Engineer: Our starting design is a 77-residue minibinder against an ArnR1-like winged helix-turn-helix domain-containing protein from Candidatus Marsarchaeota.

The target sequence is: MEGKLKVTKERYRSRVSIIVDVLKAVESEDNEDQRLTHIMSKANLPYNRFSSILSDLVSKGLIAEKGSGEKKSYALTPKGKKYVQEYEKFKKLSEAFGLNI

The binder starts as: SIYKIMKRVLRIIPEILNNSGLEAYRRARDALKEVKREVKRKGESELLEFVLEEQIERVEELIEKAEEEEEEEEESQ

Predicted complex (target, then binder):
Amino acid sequence: MEGKLKVTKERYRSRVSIIVDVLKAVESEDNEDQRLTHIMSKANLPYNRFSSILSDLVSKGLIAEKGSGEKKSYALTPKGKKYVQEYEKFKKLSEAFGLNI
Amino acid sequence: SIYKIMKRVLRIIPEILNNSGLEAYRRARDALKEVKREVKRKGESELLEFVLEEQIERVEELIEKAEEEEEEEEESQ
């Protein structure tokens, strides 16, 4: 994986985990305007990678986009919430198998 | 159920992690692709689709590397 970054010496983030981090960042205040830069900062991603992931998640229906231009806000759909819930189950099960996901 | 599918995936991953060799990697790839087809047919888990795609990409890279190593050994004989 040439794109793997050493954010810390002990761990890298898989794409699945990165998606969960983005979804959780969006979910934290989904009743108010969620600005793009705020979500990006919480997900700890550079802009180009964050933009690609966000676009994909909107396209797949995990995130709903509201507004236009610089006033866009984002919220989790029921499908996005389900993704997070399934990840938590998968993570707990993987730990029972002795795997570090 | 989704829980059964998660367990199937988790039983395959050690074949990839334990450096089990080219034939084991090919078996793991084929098993993951079969699970992926089942998950896509049901269409009810975006998470598992992402997990399966990521693991298939990982094992395909390991297969490619292992094939290169066998090719190098044959050339040195």

How does it sit?

Analyst: Its first helix lays Met6, Lys7 and Leu10 along a largely hydrophobic target surface that includes Phe90, Leu93 and Phe97. Its third helix runs from target Leu62 and Tyr83 toward Val16 and Arg15, and the preceding loop hydrogen-bonds to target Lys82 and Glu86. All structures and binding changes here are computed, not measured. Each mutant is compared with the best design so far, the reference.

Engineer: Binder Leu10 rests against target Phe90, Leu93, Ser94 and Phe97. Would Leu10Gly improve the design?

Analyst: No, it's a large predicted setback, and the mutant has no reliable pose. Glycine probably leaves that hydrophobic patch uncovered and may also loosen the helix.

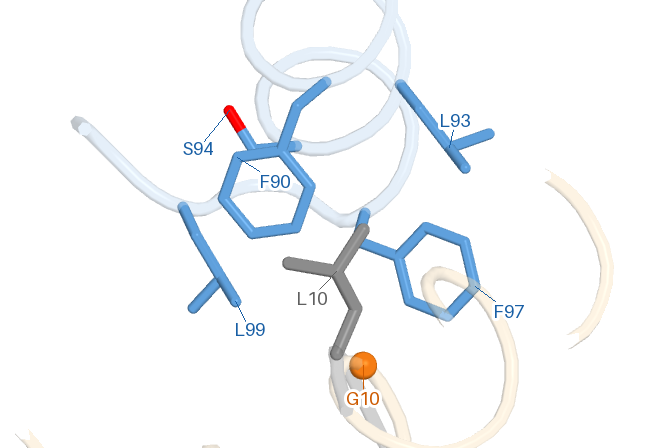
Leu10Gly laid onto the earlier pose near target Phe90, Leu93 and Phe97, with the old side chain gray, the new one orange and target residues blue. Only one of the repeated predictions is pictured each time, with dashes for its possible hydrogen bonds; the text follows the consensus of the predictions, so the two can differ.

Engineer: Binder Phe50 touches target Ile19, Lys60 and Tyr83. What's expected of Phe50Trp?

Analyst: Binding is likely much impaired. The placement is uncertain, so there are no dependable contacts to explain why.

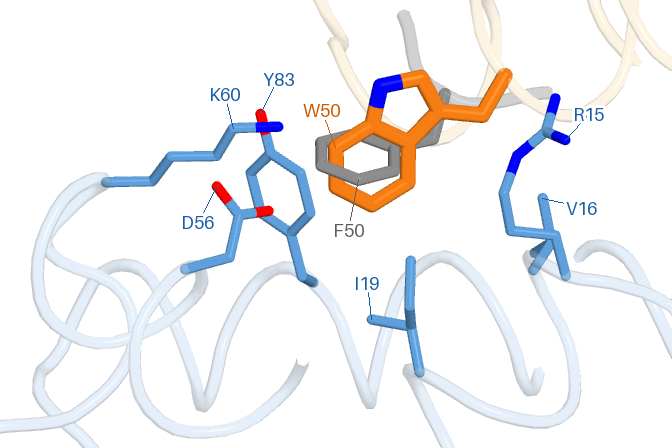
Phe50Trp with target Ile19, Lys60 and Tyr83.

Engineer: Binder Glu46 lies against target Leu62 and Tyr83 and forms a salt bridge with Lys79. Is Glu46Ile a good idea or a bad one?

Analyst: Good idea: predicted affinity rises. Isoleucine gives up the salt bridge but keeps target Leu62 and Tyr83, and binder Leu10 gains target Leu99. A hydrophobic side chain probably suits those neighbors better than a carboxylate, which is costly to strip of water. This mutant becomes the reference.

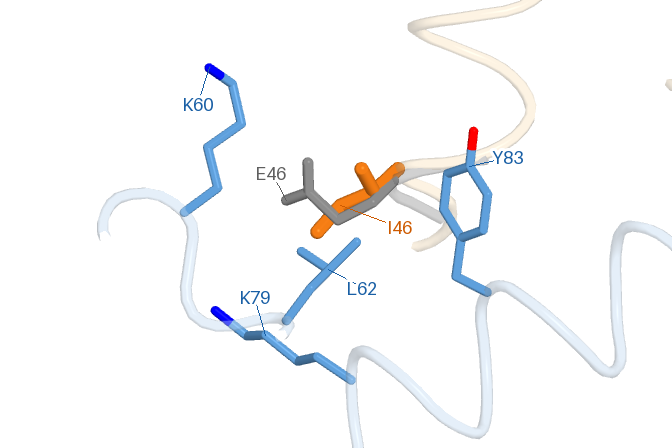
Glu46Ile with target Leu62, Lys79 and Tyr83.

Engineer: Binder Glu54 touches target Ser14 and hydrogen-bonds to the backbone of Arg15. Would Glu54Arg be an improvement?

Analyst: No, a predicted setback. Arginine finds no lasting contact, and binder Met6 loses target Leu93. The likely cost is the hydrogen bond, since a carboxylate can accept one from a backbone amide and arginine's side chain cannot.

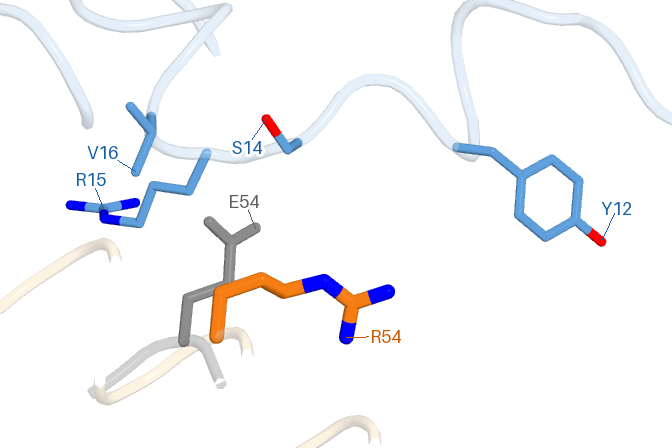
Glu54Arg with target Ser14, Arg15 and Val16.

Engineer: Binder Ile46 now sits against target Leu62 and Tyr83. What's the outlook for Ile46Val?

Analyst: Likely comparable to the reference. Valine keeps both neighbors and touches target Lys79, while binder Pro14 loses target Leu99. Either branched hydrophobic residue seems adequate. A tie leaves the reference unchanged, so Ile46 stays.

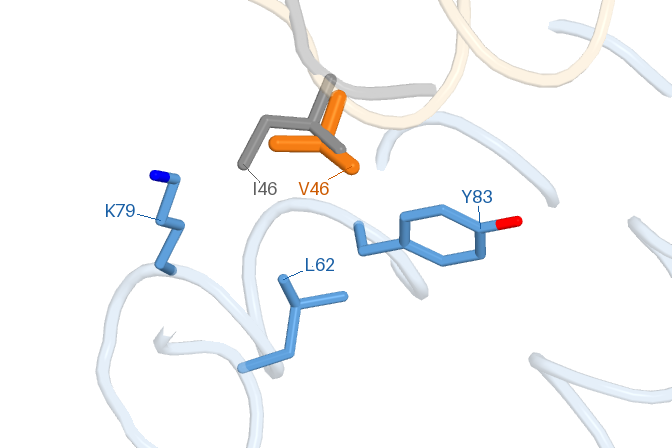
Ile46Val with target Leu62, Lys79 and Tyr83.

Engineer: In the reference, binder Tyr3 leans on target Lys89. Is Tyr3Arg good or bad for binding?

Analyst: Neither, really. Predicted binding holds steady. Arginine touches target Leu93 instead, and binder Ile2 loses target Glu86. The aromatic ring appears dispensable here.

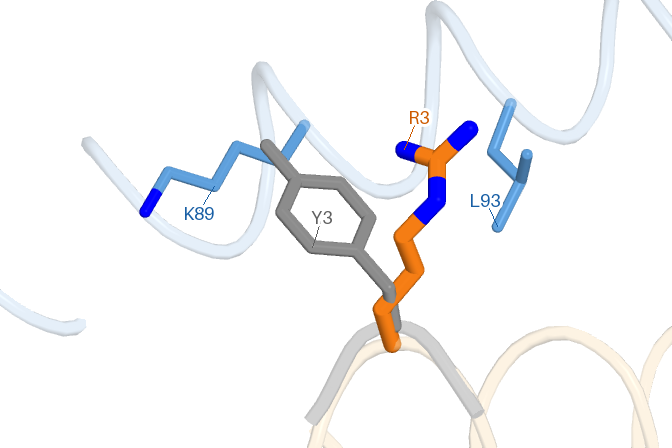
Tyr3Arg with target Lys89 and Leu93.

Engineer: Binder Ile2 touches target Glu86, and Phe50 still meets target Ile19, Lys60 and Tyr83. Would Ile2Lys with Phe50Trp improve things?

Analyst: No, it's predicted to be a lateral change. Lys2 forms a salt bridge with target Glu86 but sits near the like charge of Lys82. Trp50 keeps the old contacts and adds target Leu57. Binder Glu44 loses its hydrogen bond, and Ile46 trades target Leu62 for Lys79.

So tryptophan can fit. Positions 2 and 46 both differ from the earlier tryptophan mutant, and the contacts don't settle why the results diverge.

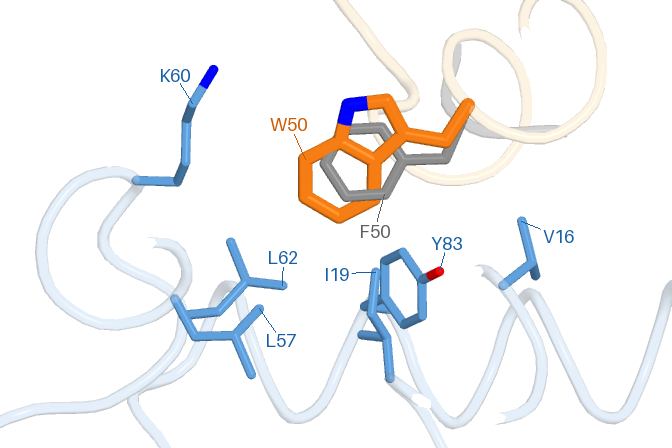
Phe50Trp with target Ile19, Leu57, Lys60 and Tyr83.

Engineer: Binder Leu17 only grazes target Leu99. What do you expect from Leu17Val together with Ile2Leu, beside target Glu86?

Analyst: Binding is likely similar to the reference. Leu2 still touches target Glu86, Val17 makes no stable contact, and binder Met6 loses target Leu93. Both edits are conservative and peripheral, which may explain the tolerance.

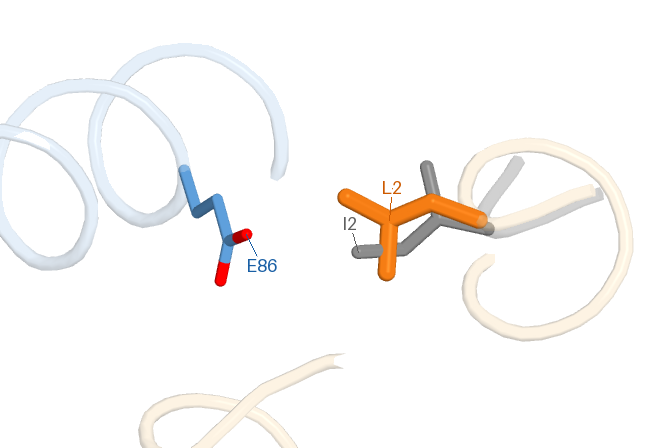
Ile2Leu with target Glu86.

Engineer: Binder Glu57 has no regular partner on the target. Is Glu57Met a good idea?

Analyst: Neither good nor bad, as modelled binding holds steady. Methionine finds no partner either, and binder Pro14 loses target Leu99. A hydrophobic side chain presumably adds little with nothing to cover.

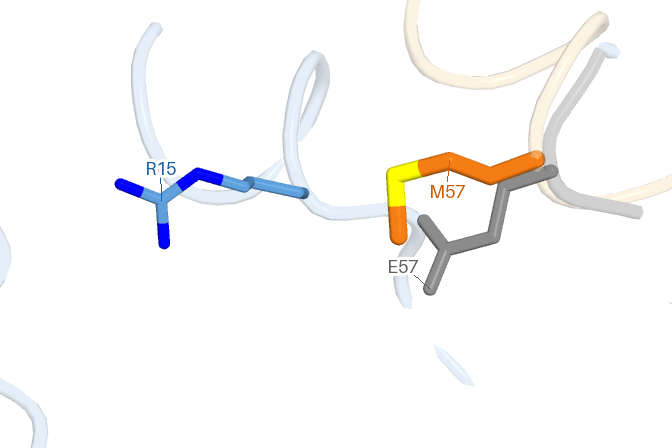
Glu57Met with target Arg15.

Engineer: Binder Ser45 hydrogen-bonds to target Glu86. Would Ser45Ala plus Phe50Tyr, at the site by target Ile19, Lys60 and Tyr83, be a step up?

Analyst: No, a step back in predicted binding. Tyr50 keeps those neighbors, reaches target Arg15 and hydrogen-bonds to Asp56 and Lys60, while Ala45 loses hold of the target. Removing serine's hydroxyl may outweigh the new bonds, but the two edits can't be separated.

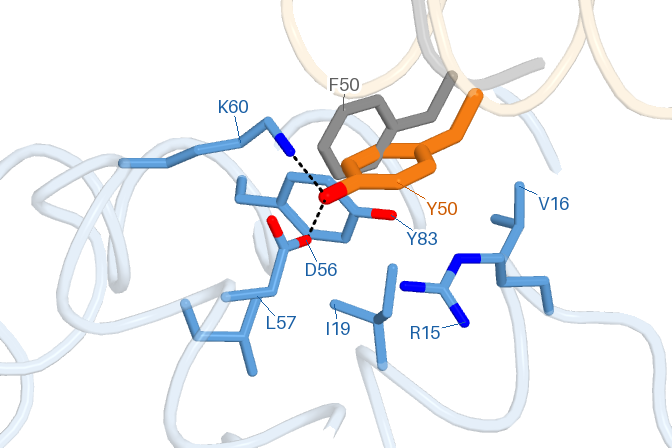
Phe50Tyr with target Arg15, Asp56, Lys60 and Tyr83.

Engineer: Binder Met6 touches target Glu86, Phe90 and Leu93, and Glu44 makes a backbone hydrogen bond with target Lys82. What's the forecast for Met6Phe with Glu44Tyr?

Analyst: Likely far weaker than the reference. Phe6 trades target Glu86 for Lys89, Tyr44 loses the hydrogen bond, and binder Leu10 loses target Leu99. A rigid ring may fit less well than flexible methionine, the loop may be disturbed, or both.

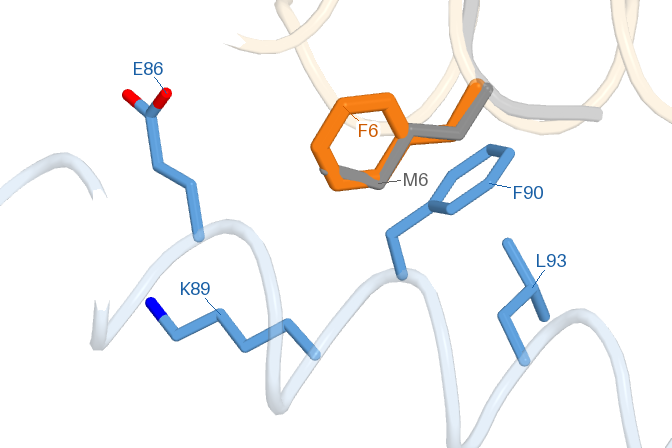
Met6Phe with target Glu86, Lys89, Phe90 and Leu93.

Engineer: Binder Val51 nestles against target Val16 and Phe90, and Glu54 holds the target's Arg15 backbone. Val51Leu with Glu54Met: good or bad?

Analyst: Bad idea; predicted binding drops. Leu51 keeps only target Phe90, Met54 touches target Val16 without the hydrogen bond, and binder Met6 loses target Leu93. That fits a need for the bond, though leucine may share the blame.

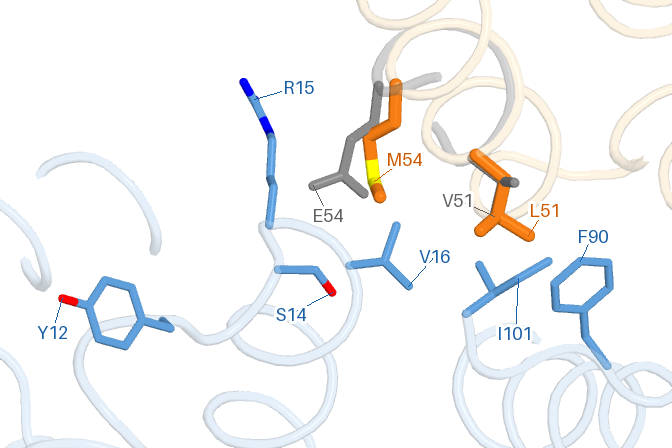
Val51Leu and Glu54Met with target Arg15, Val16 and Phe90.

Engineer: Would we gain from Tyr3Ser with Glu54Lys, replacing the residues that meet target Lys89 and the Arg15 backbone?

Analyst: No, it's a major predicted setback, with no trustworthy pose. Lysine can't accept the hydrogen bond and may be repelled by target Arg15. Serine's share of the loss is unknown.

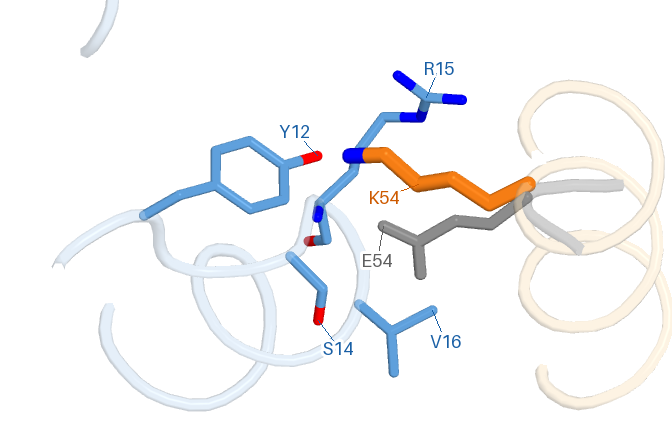
Glu54Lys laid onto the earlier pose near target Ser14, Arg15 and Val16.

Engineer: What's expected of Glu54Ile alone, at that site by target Ser14 and Arg15?

Analyst: Likely impaired relative to the reference. Isoleucine touches target Tyr12, Arg15 and Val16, while binder Met6 again loses target Leu93. The added packing apparently can't replace glutamate's hydrogen bond.

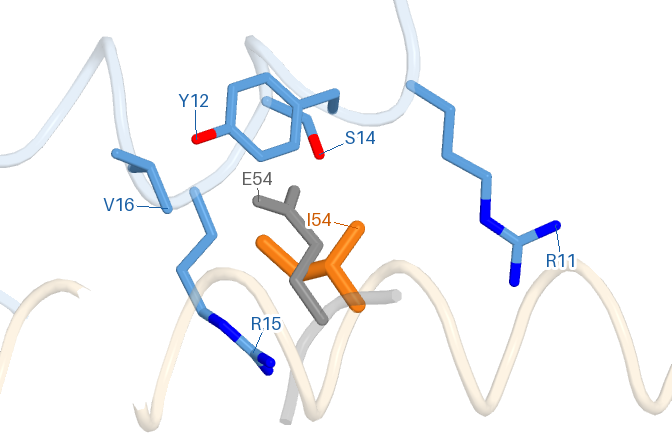
Glu54Ile with target Tyr12, Arg15 and Val16.

Engineer: Binder Leu10 covers the target patch from Phe90 to Leu99, and Glu44 bonds to target Lys82. Is Leu10Tyr with Glu44Leu a good idea?

Analyst: Bad idea; computed affinity falls sharply. The binder shifts, Tyr10 touches only target Ile101, and Leu44 loses contact. Binder Tyr3 and Ile46 find new partners, but Ile2 and Met6 leave target Glu86. Tyrosine may be too bulky for leucine's place, although the loop edit could also contribute.

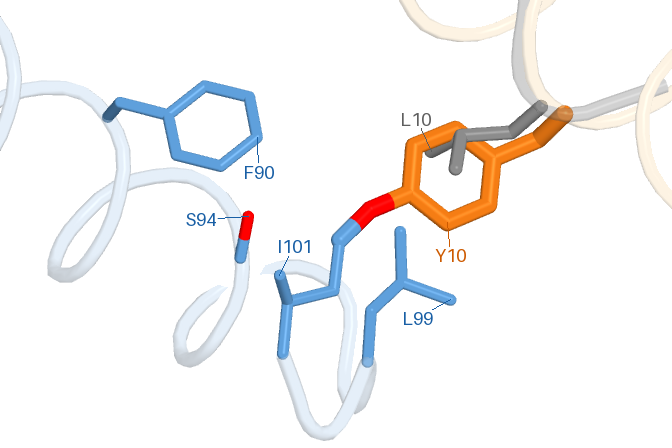
Leu10Tyr with the old binder laid onto the new pose, near target Phe90, Leu99 and Ile101.

Engineer: Binder Lys7 lies across target Leu93 and Phe97. Would Lys7Leu do better?

Analyst: No, the prediction is about level. Leucine keeps both partners, while binder Met6 loses target Leu93 and Leu10 loses target Leu99. Lysine's hydrocarbon stem probably supplies similar packing already.

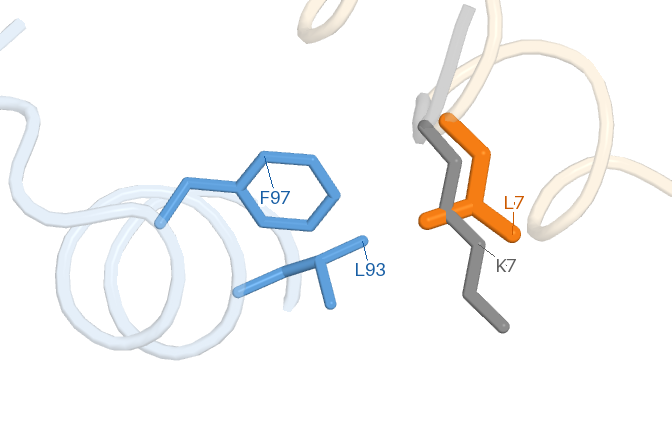
Lys7Leu with target Leu93 and Phe97.

Engineer: Binder Leu47 touches target Tyr83, Glu86 and Tyr87, and Phe50 meets target Ile19, Lys60 and Tyr83. What's expected of Leu47Phe with Phe50Asp?

Analyst: Likely improved relative to the reference, so both edits are kept. Phe47 retains leucine's partners and adds target Val16 and Phe90. Asp50 gives up target Ile19 but forms a salt bridge with Lys60 and a hydrogen bond with Tyr83. Binder Met6 trades target Leu93 for Lys89, and Leu10 loses target Leu99.

The ring plausibly fills the hydrophobic space while aspartate satisfies its polar rim, but neither edit can be credited alone.

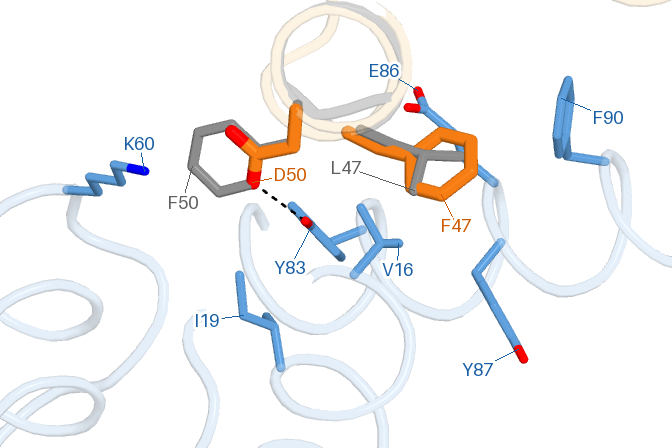
Leu47Phe and Phe50Asp with target Val16, Lys60, Tyr83, Tyr87 and Phe90.

Engineer: Which design comes out best overall?

Analyst: The one carrying Glu46Ile, Leu47Phe and Phe50Asp. It's predicted to bind far better than the start, with a confidently modelled interface.

Its sequence is: SIYKIMKRVLRIIPEILNNSGLEAYRRARDALKEVKREVKRKGESIFLEDVLEEQIERVEELIEKAEEEEEEEEESQ

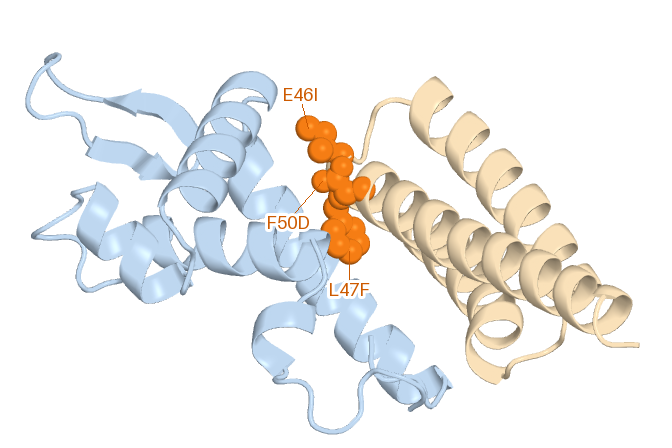
The final complex, with the target pale blue, the binder pale orange and side chains that differ from the start as orange spheres.

Engineer: So what does this target want from a binder?

Analyst: The predictions favor hydrophobic packing edged by well-placed polar bonds. On the binder's first helix, that means Leu10 over target Phe90, Leu93 and Phe97, with Met6 alongside. On the third, it means isoleucine or valine at 46 against target Leu62 and Tyr83, and Phe47 among the target's aromatic rings, paired with Asp50 facing target Lys60. Binder Val51 sits by target Val16, and Glu54 holds the target's Arg15 backbone.

Binder positions 2, 3, 7, 17 and 57 tolerate some change, with no predicted gain. The predictions argue against glycine at 10 and against positive or hydrophobic replacements for Glu54. They also suggest caution with aromatic rings at 6 or 10, leucine at 51 and edits to loop residues 44 and 45, though that evidence comes only from paired edits.